The target is an SSI family serine proteinase inhibitor from Streptomyces.

Target sequence: MNRLTRTAALAATLMATCLLAPGTTAHAASGDWLSLTVTRPGTTGGDTRAALLLCDPPQGHPKAAEACAELAAADGDFSRLGDKDTLCPLIYAPVRASAQGSWHGKRIDFERTYGNACEMGAETGSVFALEG

Starting nanobody, numbered sequentially along its chain: QVQLVESGGGLVQAGGSLRLSCAASGSIFSRNTVGWYRQAPGKQRELVAAINSRGRTEYADSVKGRFTLSRDNAKNTVYLQMNSLKPEDTAVYYCNVVADPDYWGQGTQVTVSS

Folding the sequences together gives this model.
């Protein structure tokens, strides 16, 4: 009866399984950003406030955390912003709001003039609250 | 361009009622506060009633309990029901929306005889 004992030599091979992508295009991360302006035309000229809103993390805006949360809840749809239960004063003091940027890979290009700041706040919540 | 048109004014005896309408040529009432003003000859224009896009209302003390402001979304119209009218309610009544631009109707005359 043949007893064949064959032991295979085990070569220990260390395998580096690191498949991490080197070098990142952090600028290419689907950065949510909005360049915001509010302009108040006056008798001697306009007064403009501006901010660059970032949301990851929230920064660059006097109310960045609130504005980012409101935009997320609306999924970047400006028509879904605001608390419309406010009864605003009927005072004509026009303000122009504009937003340009990117939200979840979609281009944002919004501009609207409101009859006063209260109507703007009722329609847009904290997004155009640029008074620090 | 949005236009506001008031209607429903006229001559009525004291204690009577009128219903004013403010019709818009576009969808402006669903997004803005709407007000009714009145102006008697030689007097300042005064706010009578206001309604927001959700139907919250406020009234001047002089008309509270007598006037009711409402809206009809299907007709793009705001109504001012005026009951228990008094001679002091005699005025031109204006509908207003503060938007871009500031919108005013041409007014409707209400005359309350004693």
């Amino acid at each position: 009866m043949n007893r064949l004992t064959r032991t295979a030599a085990l070569a220990a091979t260390l395998m580096a399984t690191c498949l991490l992508a080197p070098g990142t295009t952090a600028h290419a991360a689907s950065g949510d950003w909005l360049s915001l302006t509010v302009t108040r035309p006056g008798t001697t000229g306009g007064d403009t406030r501006a901010a660059l809103l970032l949301c990851d993390p929230p920064q660059g805006h006097p109310k960045a955390a609130e504005a980012c949360a409101e935009l997320a809840a609306a999924d970047g749809d400006f028509s879904r912003l605001g608390d419309k239960d406010t009864l605003c004063p009927l005072i004509y003091a026009p303000v122009r709001a504009s937003a340009q940027g990117s939200w979840h890979g979609k281009r944002i290009d919004f501009e609207r003039t409101y009859g006063n700041a209260c109507e703007m706040g009722a329609e847009t919540g904290s997004v155009f609250a640029l008074e620090g | 361009q949005v236009q506001l048109v008031e209607s429903g004014g006229g001559l009525v005896q004291a204690g009577g009622s009128l219903r004013l309408s403010c019709a818009a040529s576009g969808s402006i009432f669903s997004r803005n506060t709407v007000g009714w003003y009145r102006q008697a000859p030689g007097k300042q224009r005064e706010l009578v009633a206001a309604i927001n896009s959700r139907g919250r209302t406020e009234y001047a003390d002089s008309v509270k309990g007598r006037f009711t402001l409402s809206r009809d979304n299907a007709k793009n119209t705001v109504y001012l029901q005026m009951n228990s009218l008094k001679p002091e309610d005699t005025a031109v009544y204006y509908c207003n929306v503060v938007a871009d631009p500031d919108y005013w109707g041409q007014g409707t005359q209400v005359t309350v005889s004693s």

All structures and effects on binding described here are computed, and none was measured by experiment.

## Variant 1: Arg54 to Trp

The starting nanobody is the first reference. Its Arg54, in CDR2, rests against target loop residues Lys84 and Asp85, and this edit makes it Trp.

Predicted binding trails that of the reference by a wide margin. No reliable pose emerges, so contacts cannot explain the loss, and the edit is dropped.

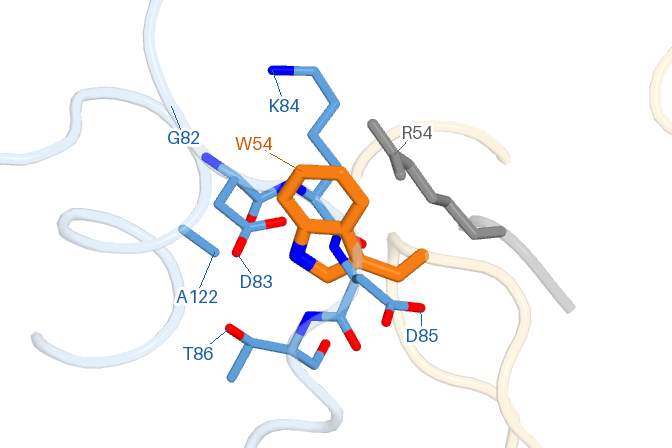
Arg54 to Trp is overlaid on the reference pose near target Lys84 and Asp85, with the old side chain gray, the new one orange and target residues blue. Dashes in these pictures mark polar contacts in a single prediction; the discussion ignores those that don't recur across predictions.

## Variant 2: Val98 to Ile

Val98 in CDR3 lies against the target's Leu90, Ile91, Tyr92 and Gly115. Ile adds one carbon.

The prediction is essentially no change in binding. The nanobody docks differently, however, with Ile98 only grazing target Glu123, so this does not show that Ile fits the original site. Val stays.

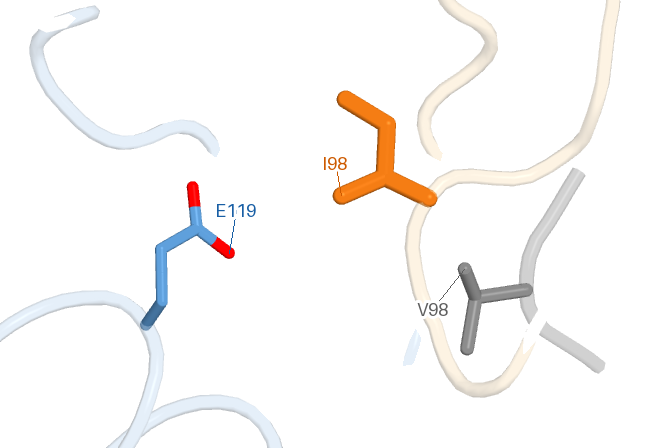
Val98 to Ile is shown near target Glu119, with the reference overlaid on the variant's pose.

## Variant 3: Asn52 to Gln, Asp102 to Ser

Asn52 in CDR2 hydrogen-bonds to the backbone of target Thr86 and contacts Thr86 and Leu87. Asp102 in CDR3 touches target Tyr92. They become Gln and Ser.

Against the reference, the computed outcome is a large loss, with no dependable pose. The longer Gln may misplace the hydrogen-bonding amide, though Ser102 could also be responsible.

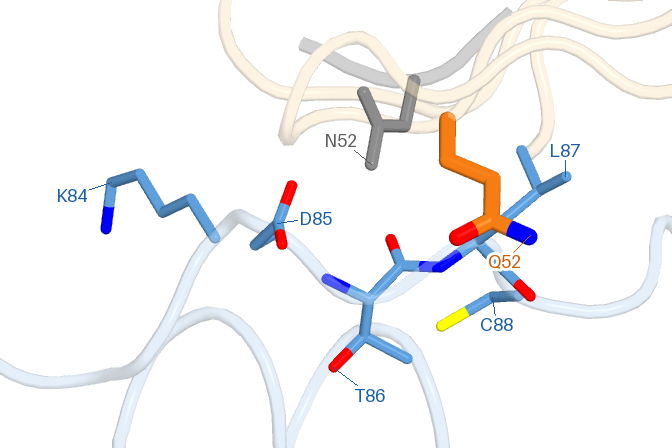
Asn52 to Gln is overlaid on the reference pose beside target Lys84 through Cys88.

## Variant 4: Ile51 to Met, Asn52 to Leu

In CDR2, Ile51 just brushes target Leu87, while Asn52 bonds to the target's Thr86 backbone. They become Met and Leu.

For predicted binding, the pair is strongly detrimental, and the model cannot place the nanobody with confidence. Leu is close to Asn in size but cannot make its hydrogen bond, a plausible cause that cannot be separated from Met51.

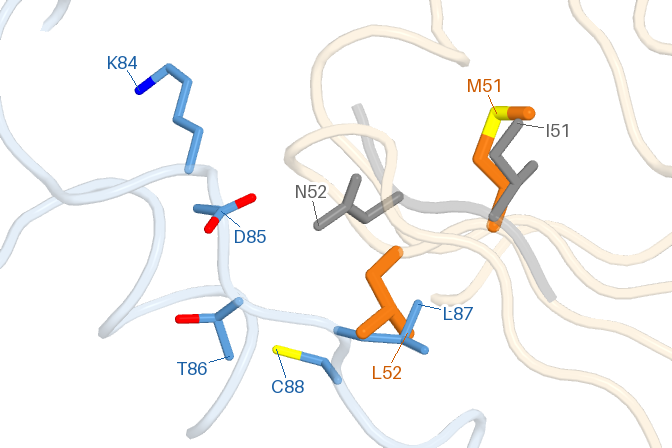
Ile51 to Met and Asn52 to Leu are overlaid on the reference pose beside target Lys84 through Cys88.

## Variant 5: Asp102 to Val

Asp102, the CDR3 residue lying against target Tyr92, now changes alone, to Val.

The computed verdict is that this edit stabilizes binding. Val102 keeps the Tyr92 contact, and the nanobody's Asp100 now leans on that residue too. A small hydrophobic side chain probably suits the aromatic ring better than a carboxylate, which is costly to strip of water. This variant becomes the reference.

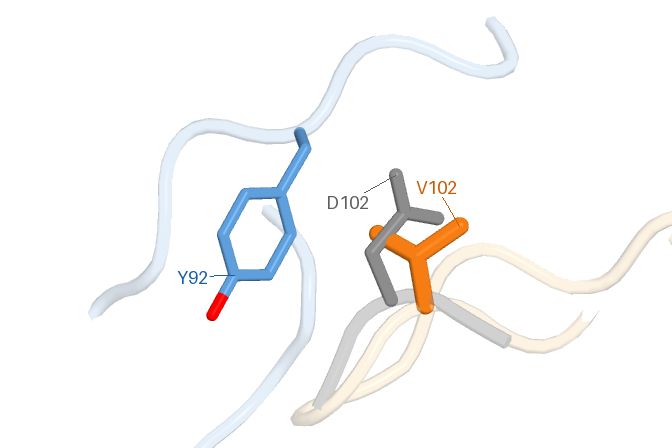
Asp102 to Val is shown beside target Tyr92.

## Variant 6: Arg54 to Trp, Pro101 to Gln

In the new reference, Arg54 only skims target Asp83, Lys84 and Asp85, and Pro101 in CDR3 skims Tyr92. They become Trp and Gln.

Should the nanobody carry both edits, its affinity is expected to rise. Trp54 spreads across target Gly82, Asp83, Lys84, Ala122 and Glu123, while Gln101 remains peripheral. The nanobody's Arg31 gains a backbone hydrogen bond to target Arg112, and Thr33 loses one to Glu119. Asp100 trades its packing and hydrogen bond with target Tyr92 for a bond from its own backbone.

The broad indole plausibly helps by bridging the target's loop and helix. Yet the same edit fares badly in variant 1, so any benefit seems to depend on Val102, Gln101 or both. Both edits join the reference.

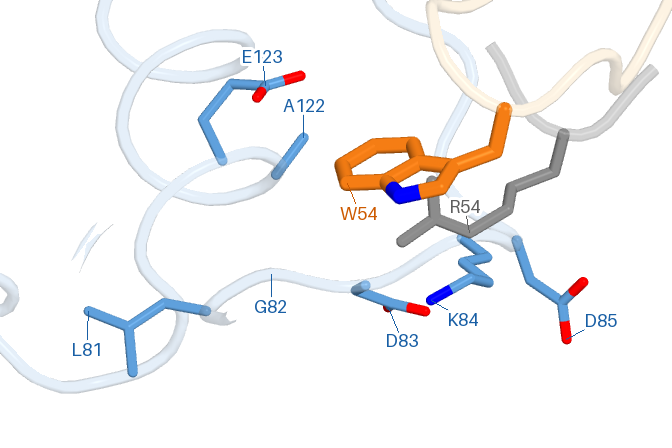
Arg54 to Trp is shown among target Leu81 through Asp85, Ala122 and Glu123.

## Variant 7: Asn52 to His, Thr57 to Ile

Asn52 now hydrogen-bonds to the target backbone at both Lys84 and Thr86, and Thr57, also in CDR2, lightly touches target Leu87. They become His and Ile.

Modelled binding falls far short of the reference, and no trustworthy pose is found. His can form hydrogen bonds, but its ring may not match the geometry of Asn. The part played by Ile57 is unknown.

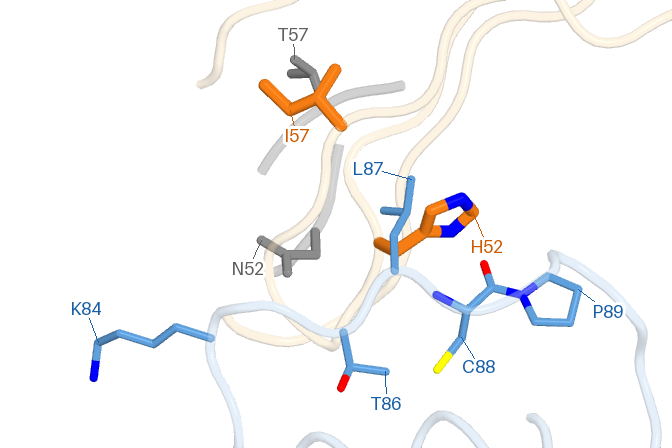
Asn52 to His and Thr57 to Ile are overlaid on the reference pose near target Lys84, Thr86 and Leu87.

## Variant 8: Gly35 to Tyr, Val98 to Ala

Gly35 in CDR1 sits at the edge of contact with target Leu90, and Val98 presses against Leu90, Tyr92 and Gly115. They become Tyr and Ala.

The result is a much worse predicted binder, with an uncertain pose. Tyr may crowd the space beside Leu90, while Ala would give up hydrophobic surface. Either could suffice.

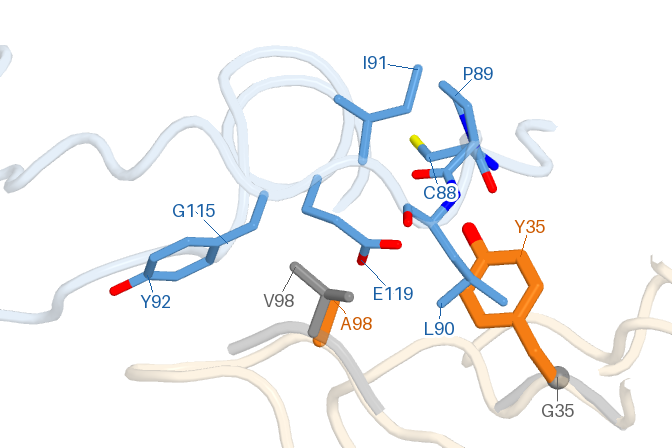
Gly35 to Tyr and Val98 to Ala are overlaid on the reference pose near target Leu90, Tyr92 and Gly115.

## Variant 9: Gly35 to Ser, Asn96 to Asp

Gly35 and the CDR3 residue Asn96 both make slight contact with target Leu90. They become Ser and Asp.

Relative to the reference, the predicted outcome is a heavy loss, without a settled pose. Even Ser may be too large here, or Asp96 may bring an unpaired charge close to the nonpolar leucine.

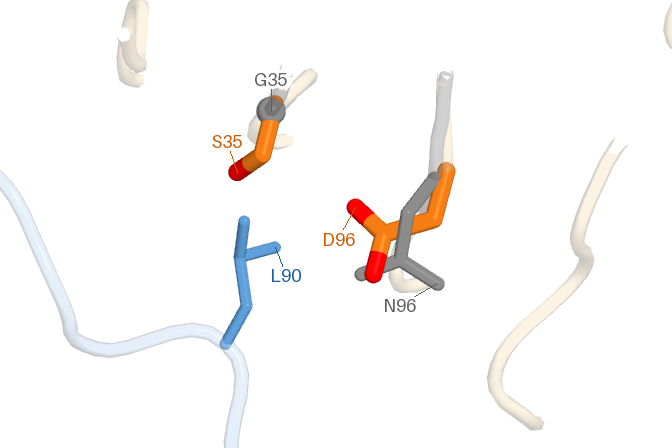
Gly35 to Ser and Asn96 to Asp are overlaid on the reference pose beside target Leu90.

## Variant 10: Gly35 to Leu, Ile51 to Leu

Gly35 borders target Leu90, and Ile51 borders target Leu87. Both become Leu.

For modelled binding, these edits are highly detrimental, and no credible pose results. Although Leu matches its target neighbors chemically, position 35 may simply lack room for a side chain. Leu51 could also contribute.

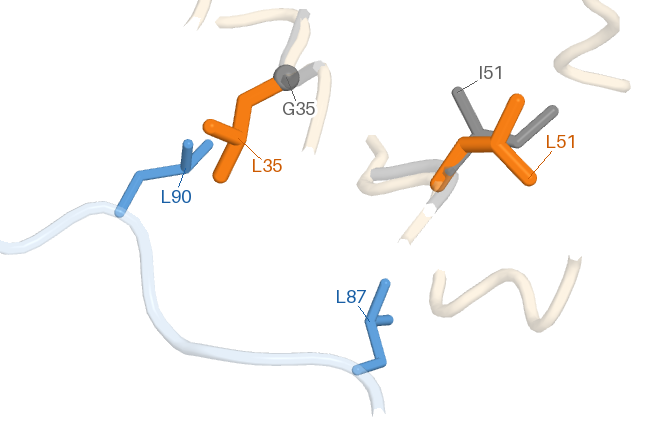
Gly35 to Leu and Ile51 to Leu are overlaid on the reference pose near target Leu87 and Leu90.

## Variant 11: Ile51 to Trp, Val98 to Met

Ile51 has little contact with target Leu87, whereas Val98 sits firmly against Leu90, Tyr92 and Gly115. They become Trp and Met.

The predicted verdict is that the pair greatly destabilizes binding, leaving the pose unresolved. Trp could disturb the nanobody's own packing beneath CDR2, and Met may be too long for the site Val fills.

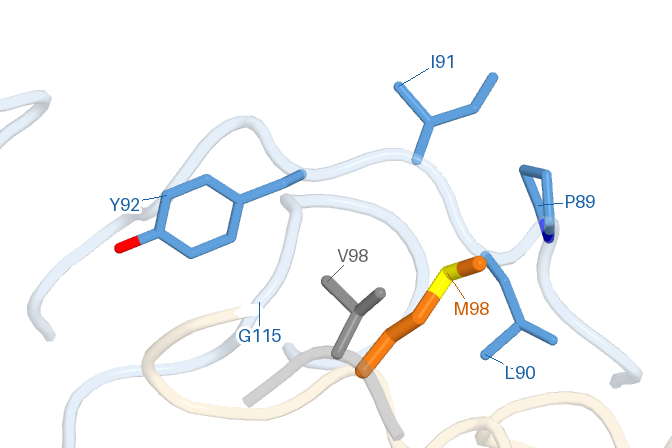
Val98 to Met is overlaid on the reference pose beside target Pro89 through Tyr92 and Gly115.

## Variant 12: Arg31 to Glu, Gly35 to Leu

Arg31 in CDR1 forms a salt bridge with target Glu123 and hydrogen-bonds to the target backbone at Ser79 and Glu123. It also lies against the like-charged target Arg112, bonding to it through its own backbone. It becomes Glu, while Gly35, beside target Leu90, becomes Leu.

With these edits, affinity is expected to fall sharply. The nanobody adopts another pose, in which Glu31 has no lasting target contact and Leu35 meets target Trp33. Repulsion from Glu123 or crowding at position 35 might disfavor the original arrangement.

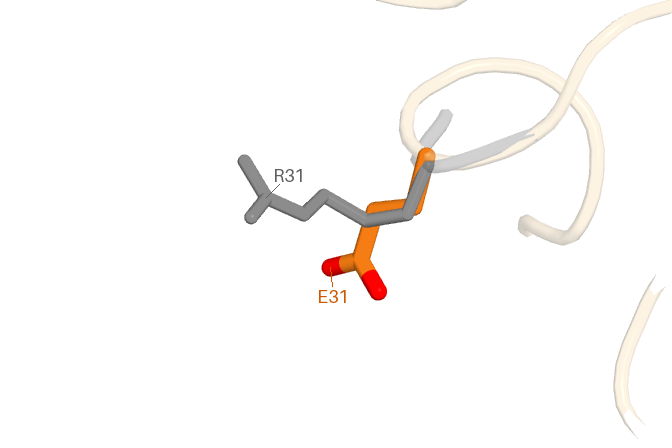
Arg31 to Glu is shown with the reference overlaid on the variant's pose.

## Variant 13: Arg31 to Tyr, Asn32 to Ser

Arg31, between target Arg112 and Glu123, becomes Tyr. Its CDR1 neighbor Asn32, which grazes target Arg112 and Glu119, becomes Ser.

Predicted binding surpasses that of the reference. Tyr31 nestles against target Arg112, Tyr114 and Glu123, and Ser32 stays marginal. Thr33 regains its backbone hydrogen bond to target Glu119, Val98 again reaches Ile91, and Trp54 exchanges Glu123 for Leu81.

A neutral ring likely relieves the repulsion from Arg112 and adds enough packing to offset the lost salt bridge and hydrogen bonds, though Ser32 may share the credit. Both edits enter the reference.

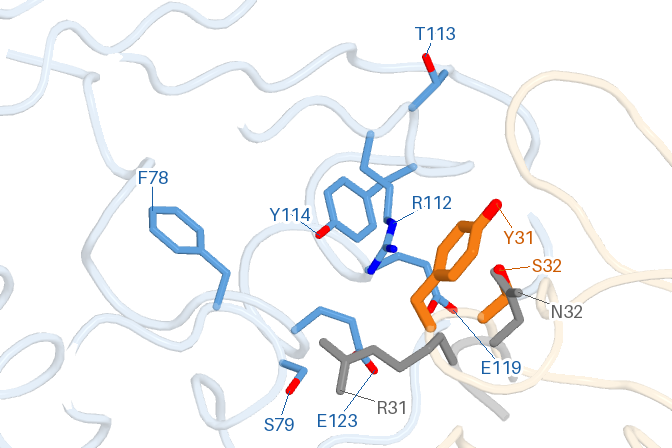
Arg31 to Tyr and Asn32 to Ser are shown near target Arg112, Tyr114, Glu119 and Glu123.

## Variant 14: Asn52 to Gly, Ser53 to Tyr

In CDR2, Asn52 bonds to the target's Lys84 and Thr86 backbone, and Ser53 bonds to target Glu123. They become Gly and Tyr.

This gives a far weaker binder in the model. Gly52 hardly reaches target Thr86 and Leu87, and Tyr53 lies against Lys84. Elsewhere, Tyr31, Ala50 and Trp54 lose contact with target Tyr114, Leu87 and Leu81, respectively. New contacts from the nanobody's Thr33, Trp54 and Arg56 apparently cannot repay these losses and the missing hydrogen bonds.

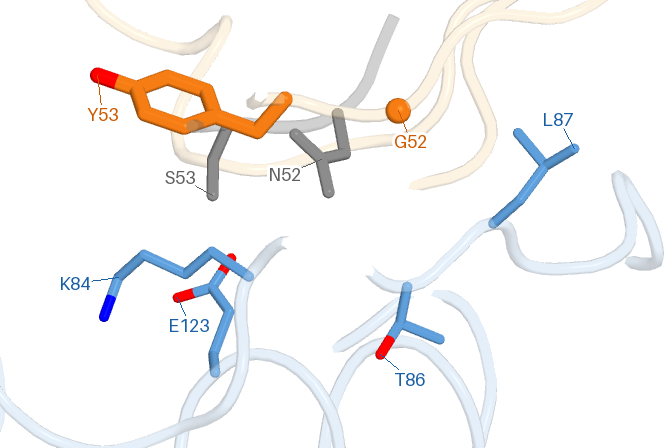
Asn52 to Gly and Ser53 to Tyr are shown near target Lys84, Thr86, Leu87 and Glu123.

## Variant 15: Tyr31 to Thr, Ala99 to Pro

Tyr31 covers target Arg112, Tyr114 and Glu123. Ala99 in CDR3 lightly touches target Tyr92, Pro94 and Thr113 through Gly115. They become Thr and Pro.

Compared with the reference, the computed outcome is a steep loss, and no convincing pose appears. Thr probably cannot cover the same surface, and Pro may distort CDR3.

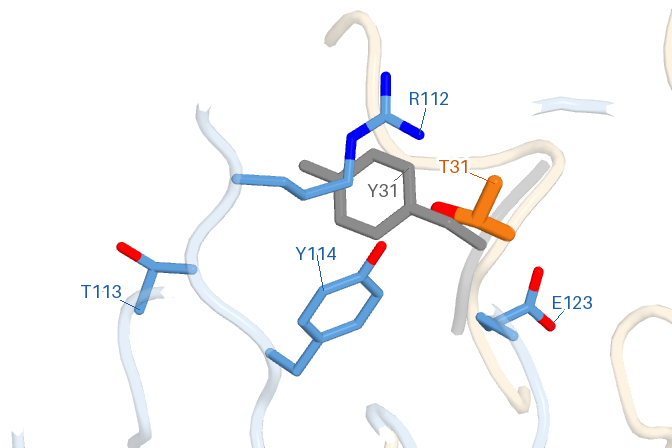
Tyr31 to Thr is overlaid on the reference pose near target Arg112, Tyr114 and Glu123.

## What the target favors

Variant 13 is the best design overall, with a confidently modelled interface and predicted binding far above that of the start. It carries Arg31 to Tyr, Asn32 to Ser, Arg54 to Trp, Pro101 to Gln and Asp102 to Val.

Final nanobody: QVQLVESGGGLVQAGGSLRLSCAASGSIFSYSTVGWYRQAPGKQRELVAAINSWGRTEYADSVKGRFTLSRDNAKNTVYLQMNSLKPEDTAVYYCNVVADQVYWGQGTQVTVSS

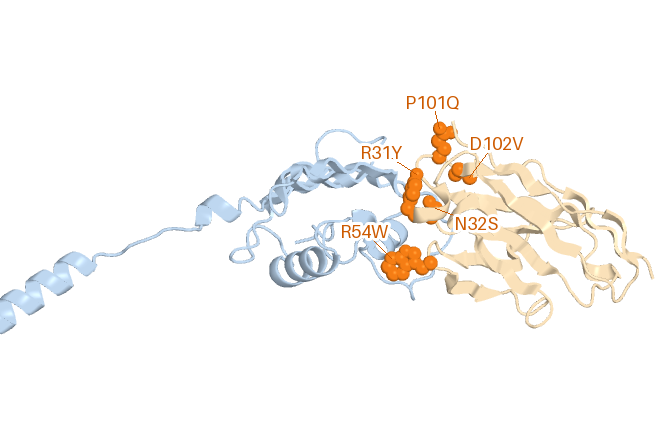
The final complex shows the target in pale blue and the nanobody in pale orange, with side chains that differ from the start as orange spheres.

The predictions favor nonpolar and aromatic cover for the target's Leu87 to Tyr92 loop. The nanobody's Ala50 meets Leu87, Thr33 and Tyr37 meet Leu90, and a compact Val98 spans Leu90 to Tyr92. Against Tyr92, Val at 102 is preferred to Asp. Two further rings accompany gains: Tyr31 against target Arg112 and Tyr114, and Trp54 against Leu81 through Lys84, the latter only alongside the CDR3 edits.

Small polar side chains supply the hydrogen bonds: Asn52 to the target's Lys84 and Thr86 backbone, Ser53 to Glu123, and Thr33 to Glu119. The predictions argue against replacing Asn52, adding a side chain at Gly35, altering Ile51 or resizing Val98. Nearly all of that evidence comes from paired edits, so it marks these positions as risky without showing what each costs alone.